# Mutations in a minibinder against a Thermococcus ArsR family regulator

The starting design was a three-helix minibinder modelled against an ArsR family transcriptional regulator from Thermococcus.

Target: MSGKELNETTKRVFEFIKENPGLNFNEISRRLGLAKGDLQYHIYKLEKMGVVKSKRSGLKRHYFPAGIFSEKEEDVLSLISSENMREIIMYLITNPGITQKELCEKIGLSPPTINYYMSKLEKLGLVEGSREGKFVRYYFVGDRELFIKMIRNYHPSLLERWADRIVDIFLDFGG

Starting design: MTEEERHQEELDRFFDKLGEEFGEEFGRLMRQAMEELGFDFDEFDFEDTPEQREKLRKFVRQMLDKFLKKLDA

Modelled complex:
């Protein structure tokens, strides 16, 4: 492999991390179509150059361009790297007092899956529950502005999907 | 029924469905965003074509942007 091809692949990895901050190693490998040994080499180079950093969240490492984001922003980006978590957070922000049953219905995920994500959000202090009779109503208590900003800037596909669904509803206008 | 009354009924149905799909507060705030932007029925051909989808998508994105600003207030 020529040295030019290695430099081009390293640049490709760096640009991808800049555009998709907060992804874990396996997701980067999958999205770029790079074997894990190859990706490890390029990330190692980028970390040694001081242009990429990583941060552990749970069992996985998440990757960021160095010197761009605060630690708080990096925590948000790591959390919203999950599509299911992004969707849950968006519904929590847009539906104060939503119940777990409503989340299951709106997102189309099983109760155990929703429980997994909600438990994680409660542990992080981002969601609080309030018992009202037989139901618990959930409220997002994190930094709404920061989460919306990060979703809008780095995961616009969520808003594109919501926009597409809204367009579908518009196109069902009857005659 | 007047054309204006028919348009209002269609908008009511649209926002009722939006609330059902995304939540009641979402529907309410999206209606406010649409009213502030000024929705013009005559600008849109409600045929399901790529051209009309793109036109509607641009308007819906403006509505979403206004909606998100209302959440920050």
């Amino acid at each position: 492999m020529s040295g030019k091809e290695l430099n081009e692949t390293t640049k490709r990895v760096f640009e991808f991390i800049k555009e998709n901050p907060g992804l874990n190693f396996n997701e980067i490998s999958r999205r770029l179509g790079l074997a894990k040994g190859d990706l490890q080499y390029h990330i190692y180079k980028l970390e040694k150059m001081g242009v990429v950093k990583s941060k552990r969240s749970g069992l996985k490492r998440h990757y960021f361009p160095a010197g761009i984001f605060s630690e708080k922003e990096e925590d948000v980006l790591s959390l919203i790297s999950s599509e299911n978590m992004r969707e849950i957070i968006m519904y929590l922000i847009t539906n104060p007092g939503i119940t777990q049953k409503e989340l299951c219905e709106k997102i189309g995920l099983s109760p155990p899956t929703i429980n997994y994500y909600m438990s994680k959000l409660e542990k992080l202090g981002l969601v609080e529950g309030s018992r009202e009779g037989k139901f618990v109503r959930y409220y997002f208590v994190g930094d709404r502005e920061l989460f919306i900003k990060m979703i809008r800037n780095y995961h616009p596909s969520l808003l594109e999907r919501w926009a597409d669904r809204i367009v579908d509803i518009f196109l069902d206008f009857g005659g | 029924m007047t054309e204006e009354e028919r348009h209002q009924e269609e908008l009511d149905r649209f926002f009722d469905k939006l609330g059902e799909e995304f939540g009641e507060e979402f529907g309410r705030l999206m209606r406010q965003a649409m009213e502030e932007l000024g929705f013009d029925f005559d600008e849109f051909d409600f045929e399901d074509t790529p051209e009309q989808r793109e036109k509607l998508r641009k308007f819906v994105r403006q509505m979403l942007d206004k909606f998100l600003k209302k959440l920050d207030a």

Binder helices 1 and 3 lay against a hydrophobic target surface around I166, I169 and F170, bordered by salt bridges. Below, residues numbered up to 73 are the binder's, and higher numbers are the target's. All structures and outcomes were computed predictions, unconfirmed by experiment. Each round mutated the working design, the best variant so far, and was compared with it.

Round 1. M30I, R53K and L71D were combined. M30 had grazed I166, R53 had paired with D168 and touched L171, and L71 had contacted I148 and R144. Predicted binding was reduced, and the starting design stayed. K53 only brushed V167, while I30 and D71 made no lasting contact. Losing the salt bridge and the leucine packing may both have mattered.

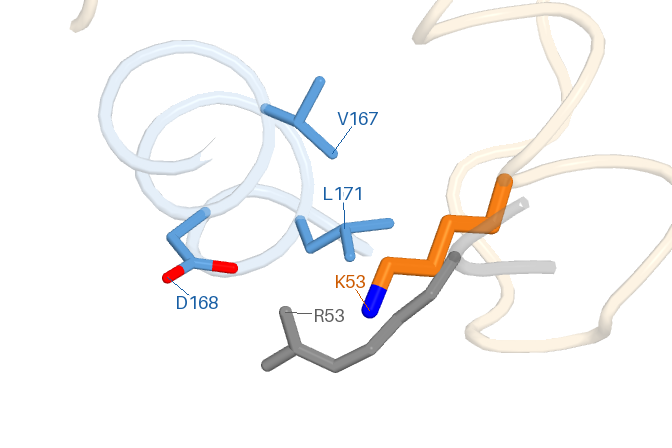
R53K near V167, D168 and L171, with the old side chain gray, the new one orange and target residues blue. Here and below, any dashes link polar atoms that lie close in one sampled model; the description keeps to bonds found in a majority of the models.

Round 2. K69D reversed the charge of a helix 3 residue that had no stable target contact. The result was a predicted gain, and the mutation was kept. D69 formed a salt bridge with R152, already the partner of D65, suggesting that this arginine favored acidic neighbors.

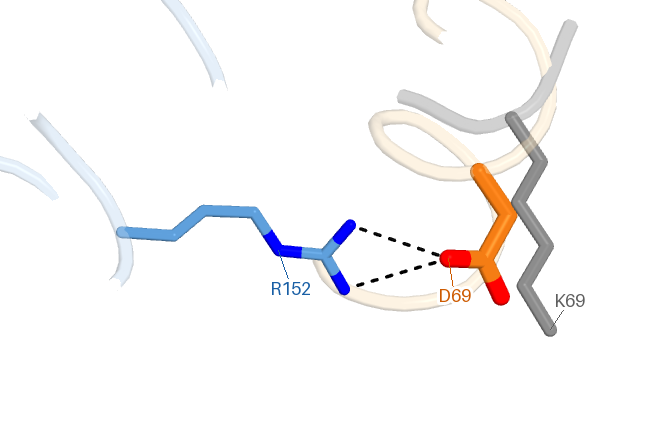
K69D beside target R152.

Round 3. R13A, F14L and L18P altered helix 1, where R13 had touched F173, L18 had touched I166, and F14 had spanned both, plus I169 and F170. The set was computed to be unfavorable and was dropped. A13 still met F173, but L14 lost I166 and I169, and P18 shifted to F170. Proline, lacking a backbone hydrogen bond donor, may have distorted the helix.

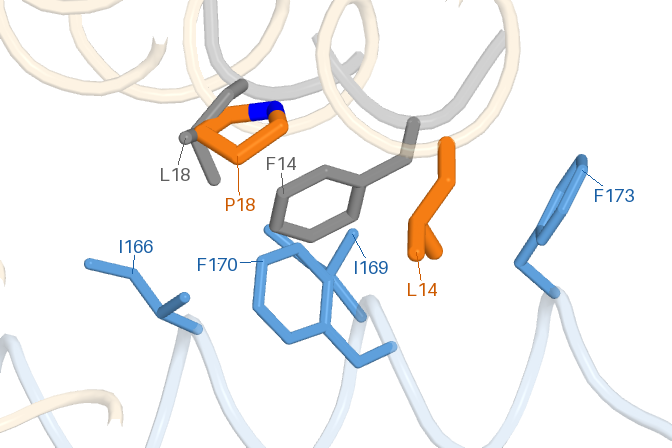
F14L and L18P with target I166, I169, F170 and F173.

Round 4. E10F replaced a helix 1 glutamate that skimmed F173, and F67M a helix 3 ring resting on T94. Predicted binding improved, and both were carried forward. F10 packed against F170 and F173, M67 hardly reached T94, and F26 gained a backbone hydrogen bond with T94. Added aromatic packing was the likelier cause, though neither mutation was tested alone.

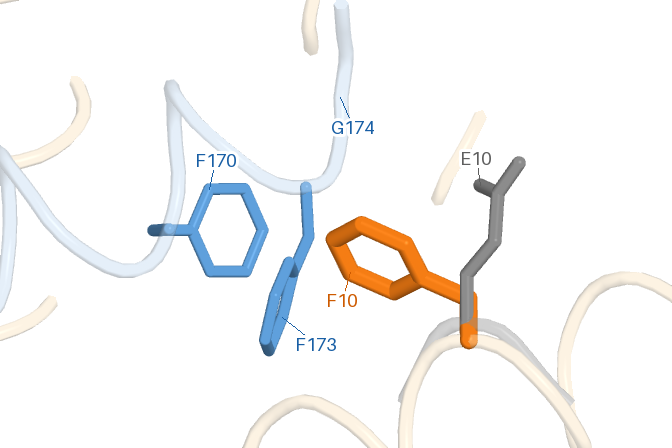
E10F with target F170, F173 and G174.

Round 5. E25S, D45S and D72A came next. E25 in helix 2 had contacted N95 and P96, loop residue D45 had no regular partner, and D72 had grazed R144. The trio was expected to help and joined the working design. S25 kept the backbone hydrogen bond to N95, S45 brushed L171, and A72 rested on E145. Removing an acid near E145 may have eased repulsion.

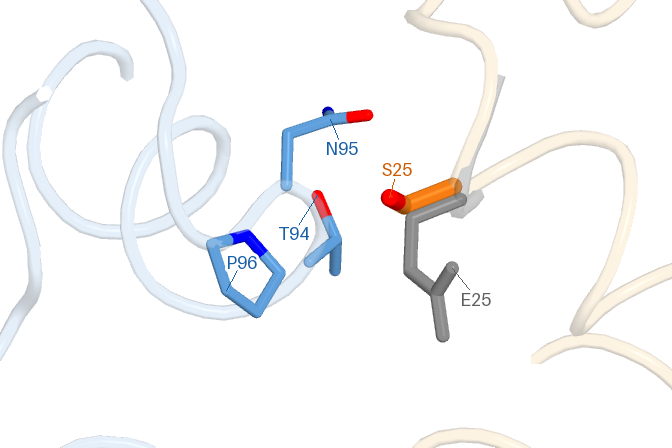
E25S with target T94, N95 and P96.

Round 6. E21N, F22G and S25N changed the junction of helices 1 and 2. E21 had paired with R165, F22 had covered W162, R165 and I166, and S25 had met N95. Predicted binding was essentially unchanged, so the working design stood. The salt bridge and ring packing disappeared, perhaps offset by N25 reaching P96 and hydrogen bonding to the T94 backbone.

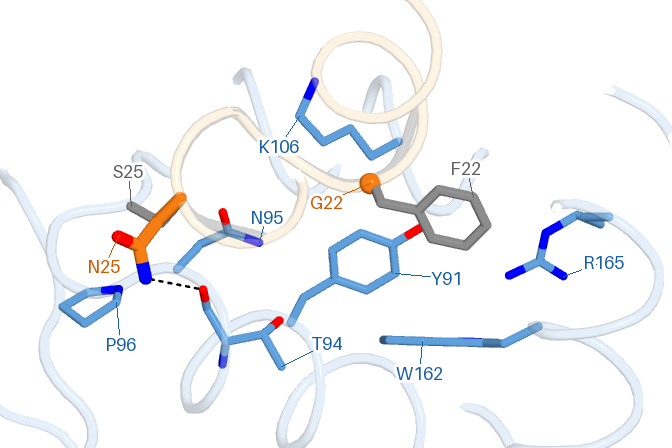
F22G and S25N with target T94, N95, P96, W162 and R165.

Round 7. L18V, E20I and L71V introduced beta-branched side chains. L18 had touched I166 and I169, E20 had a backbone hydrogen bond to K106, and L71 had leaned on I93 and T94. The computed effect was neutral, and none was kept. V18 retained I169, V71 retained I93, and the K106 bond survived, which apparently sufficed.

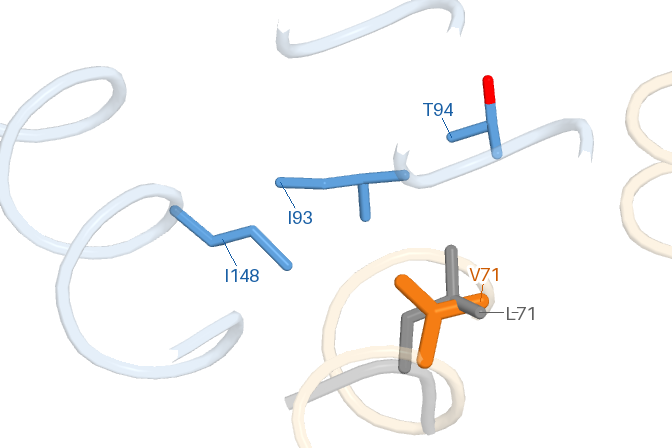
L71V with target I93, T94 and I148.

Round 8. E24K reversed a helix 2 charge in marginal contact with N95. By the model, the variant was about as likely to bind, and it was set aside. K24 remained peripheral, while a salt bridge gained between R57 and E160 may have balanced one lost between E21 and R165.

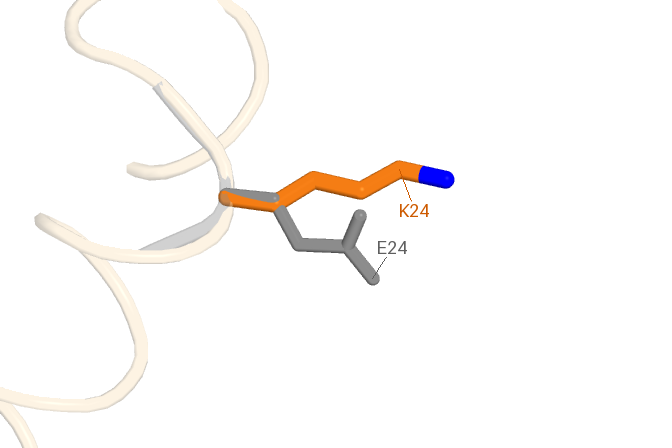
E24K, with no target residue close enough to draw.

Round 9. G23Y enlarged a loop glycine that skirted N95 and K106, and D65K replaced a salt bridge partner of R152. A predicted loss followed, and both were discarded. Y23 reached N95, I98, E102 and R137, but F22 and S25 lost their backbone hydrogen bonds to N95, and K65 put positive charge beside R152. Either the disturbed loop or repulsion could have outweighed the new contacts.

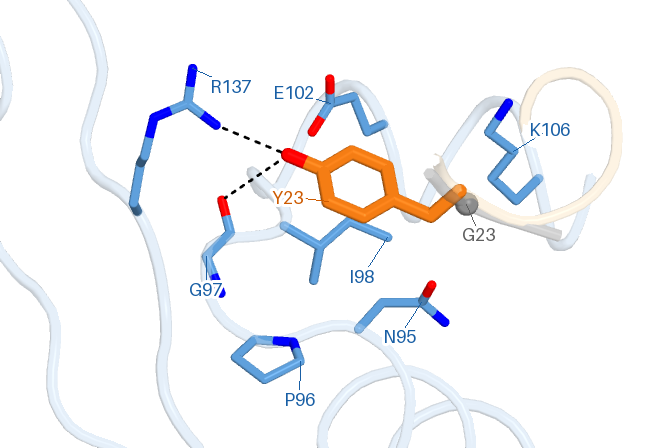
G23Y with target N95, I98, E102, K106 and R137.

Round 10. F10N, G23S and S45Y were applied together. F10 had lain against F170 and F173, while G23 had been loosely near N95 and S45 near L171. The combination was expected to hurt and was not retained. N10 scarcely met F173, and Y45 stayed marginal. S23 hydrogen bonded to N95, but F22 and S25 no longer did. Lost aromatic packing and the altered loop were both plausible causes.

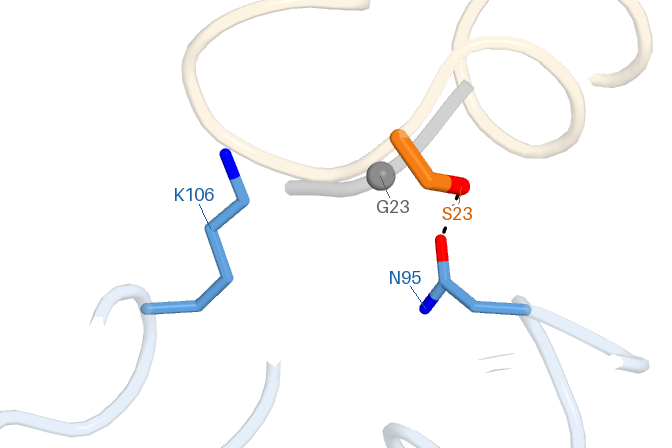
G23S with target N95 and K106.

Round 11. E24T replaced the glutamate at the fringe of N95. Predicted binding held level, and E24 stayed. T24 was equally remote, suggesting that this position contributed little to the interface.

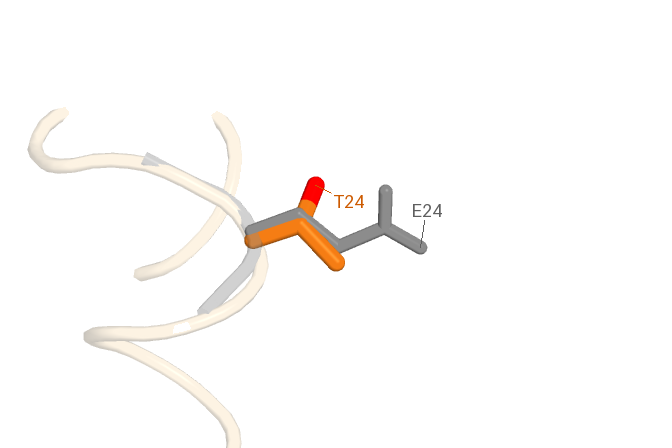
E24T, with no target residue near enough to show.

Round 12. F26E replaced a helix 2 residue that packed against T94, W162 and I166 and made backbone hydrogen bonds with T94 and N95. The predicted loss was large, and F26 was retained. E26 touched only T94, and neighboring S25 let go of N95. A carboxylate probably suited this largely hydrophobic site poorly and could not fill the space left by the ring.

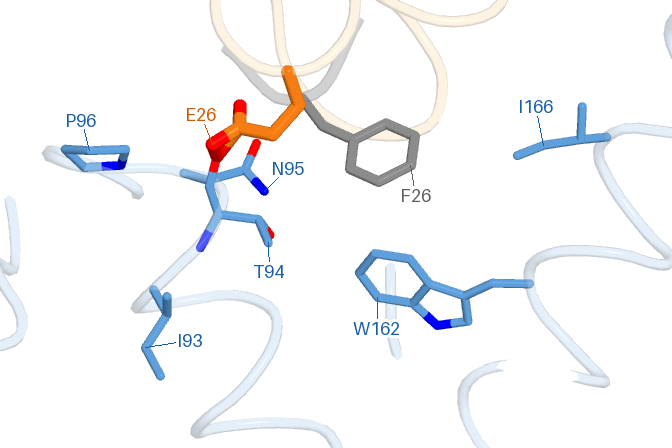
F26E with target T94, N95, W162 and I166.

Round 13. F14E, D65E and A72E placed glutamates at positions that had contacted the patch around F170, R152 and E145, respectively. Little changed in predicted binding, and the set was not adopted. E14 kept only F170, while E65 and E72 both paired with R152. The extra salt bridge, and F15 moving onto F170, may have compensated.

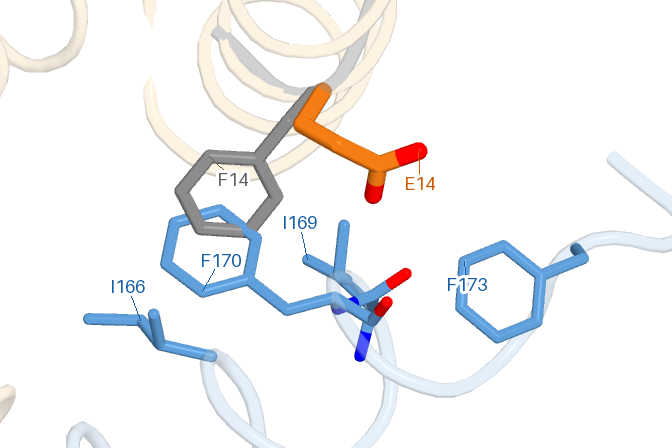
F14E with target I166, I169, F170 and F173.

Round 14. F22Q removed the ring lying on W162, R165 and I166, and L68M replaced a helix 3 leucine against I148, R152 and L159. The pair was computed to be neutral and was left out. Q22 still touched W162 and hydrogen bonded to Y91 and R165, while M68 traded L159 for M90. As in round 6, the F22 ring appeared replaceable.

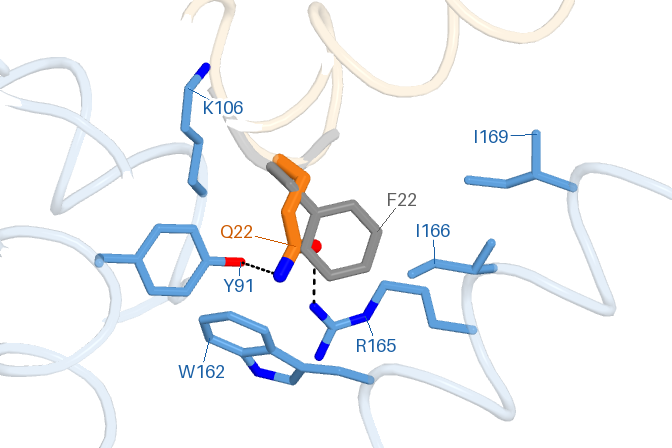
F22Q with target Y91, W162, R165 and I166.

Round 15. V60P, D65P and L68K all fell in helix 3. V60 had contacted A163 and I166, D65 had paired with R152, and L68 had sat among I148, R152 and L159. By the model, this variant was far less likely to bind, and it was rejected. P60 kept its contacts, but P65 lost the salt bridge and K68 retained only I148. Two prolines probably strained the helix, and lysine near R152 may have added repulsion.

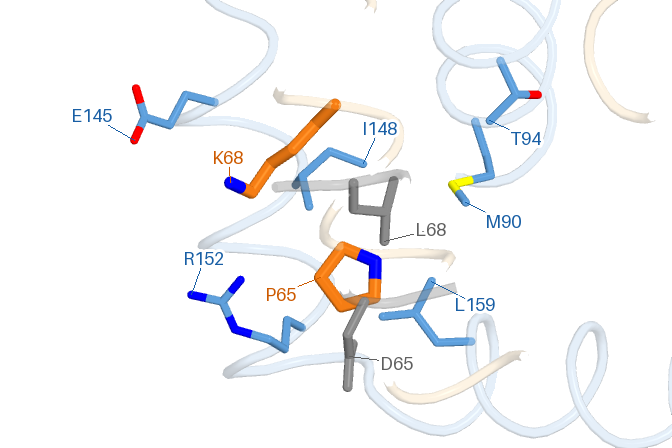
L68K and D65P with target I148, R152 and L159.

Round 16. K17M and L18F altered helix 1, where K17 had lain along I169 and F173, and L18 along I166 and I169. Predicted binding was reduced, so neither was kept. M17 lost I169, and although F18 preserved the leucine's contacts, F14 lost I166. The larger ring may have crowded its neighbors.

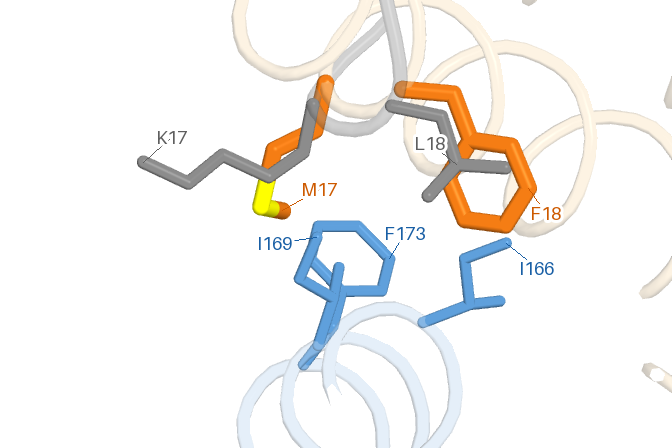
K17M and L18F with target I166, I169 and F173.

Round 17. R13M, F14L and K17F changed residues that had jointly covered I166, I169, F170 and F173. Neither gain nor loss was predicted, and the working design remained. The new side chains covered all of these except I166. This tolerance of L14 suggested that F14L alone did not explain round 3.

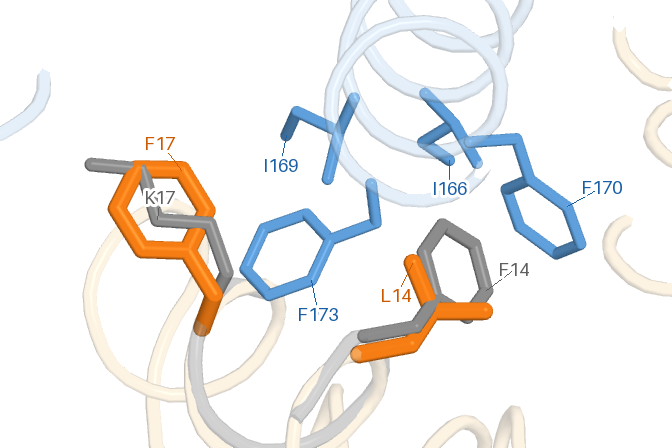
F14L and K17F with target I166, I169, F170 and F173.

Round 18. F10I and F26E replaced rings that had rested on F170 and F173, and on T94, W162 and I166, respectively. The pair was computed to be unfavorable and was dropped. I10 made no lasting contact, and E26 lost I166 but kept W162 and hydrogen bonded to T94. Those contacts did not clearly explain why the loss was smaller than with F26E alone.

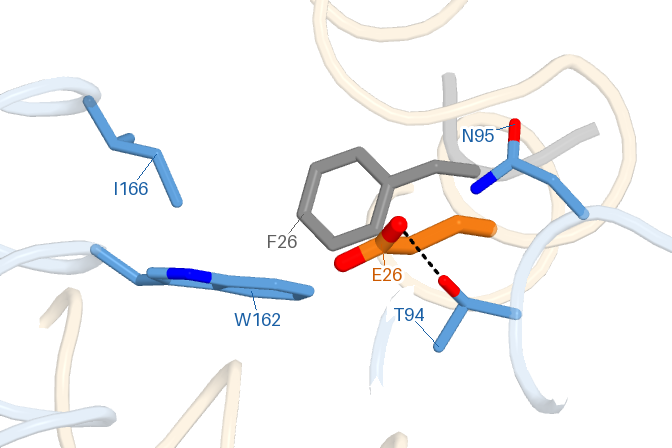
F26E beside target T94, N95, W162 and I166.

The best design overall came from round 5 and carried E10F, E25S, D45S, F67M, K69D and D72A. Its predicted binding was far better than that of the start, and its interface was modelled with confidence.

Final design: MTEEERHQEFLDRFFDKLGEEFGESFGRLMRQAMEELGFDFDEFSFEDTPEQREKLRKFVRQMLDKMLDKLAA

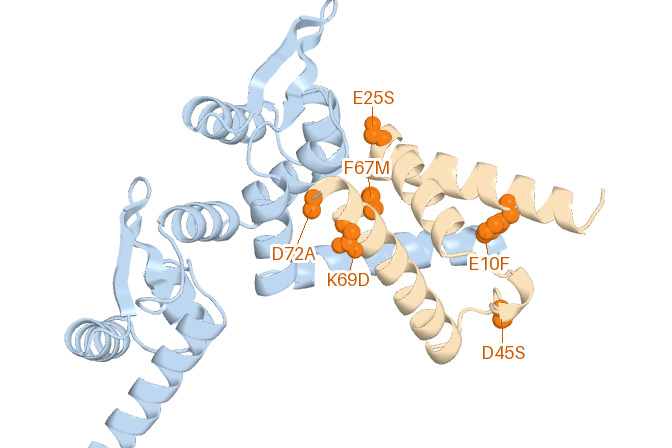
The final complex, with the target pale blue, the binder pale orange and side chains that differ from the start as orange spheres.

The predictions favored a large hydrophobic side chain at binder position 26, against target W162 and I166, and an acid at 69, facing R152. Both preferences rested on single mutations. Combined mutations more tentatively supported an aromatic at 10 against F170 and F173, an acid at 65, aliphatic residues at 18, 68 and 71, and glycine at 23, beside the backbone bonds to N95. Position 24 was permissive, and 14 and 22 tolerated polar residues alongside other changes. The predictions disfavored an acid at 26, and variants with prolines in the contacting helices, lysine near R152 or extra bulk at 18.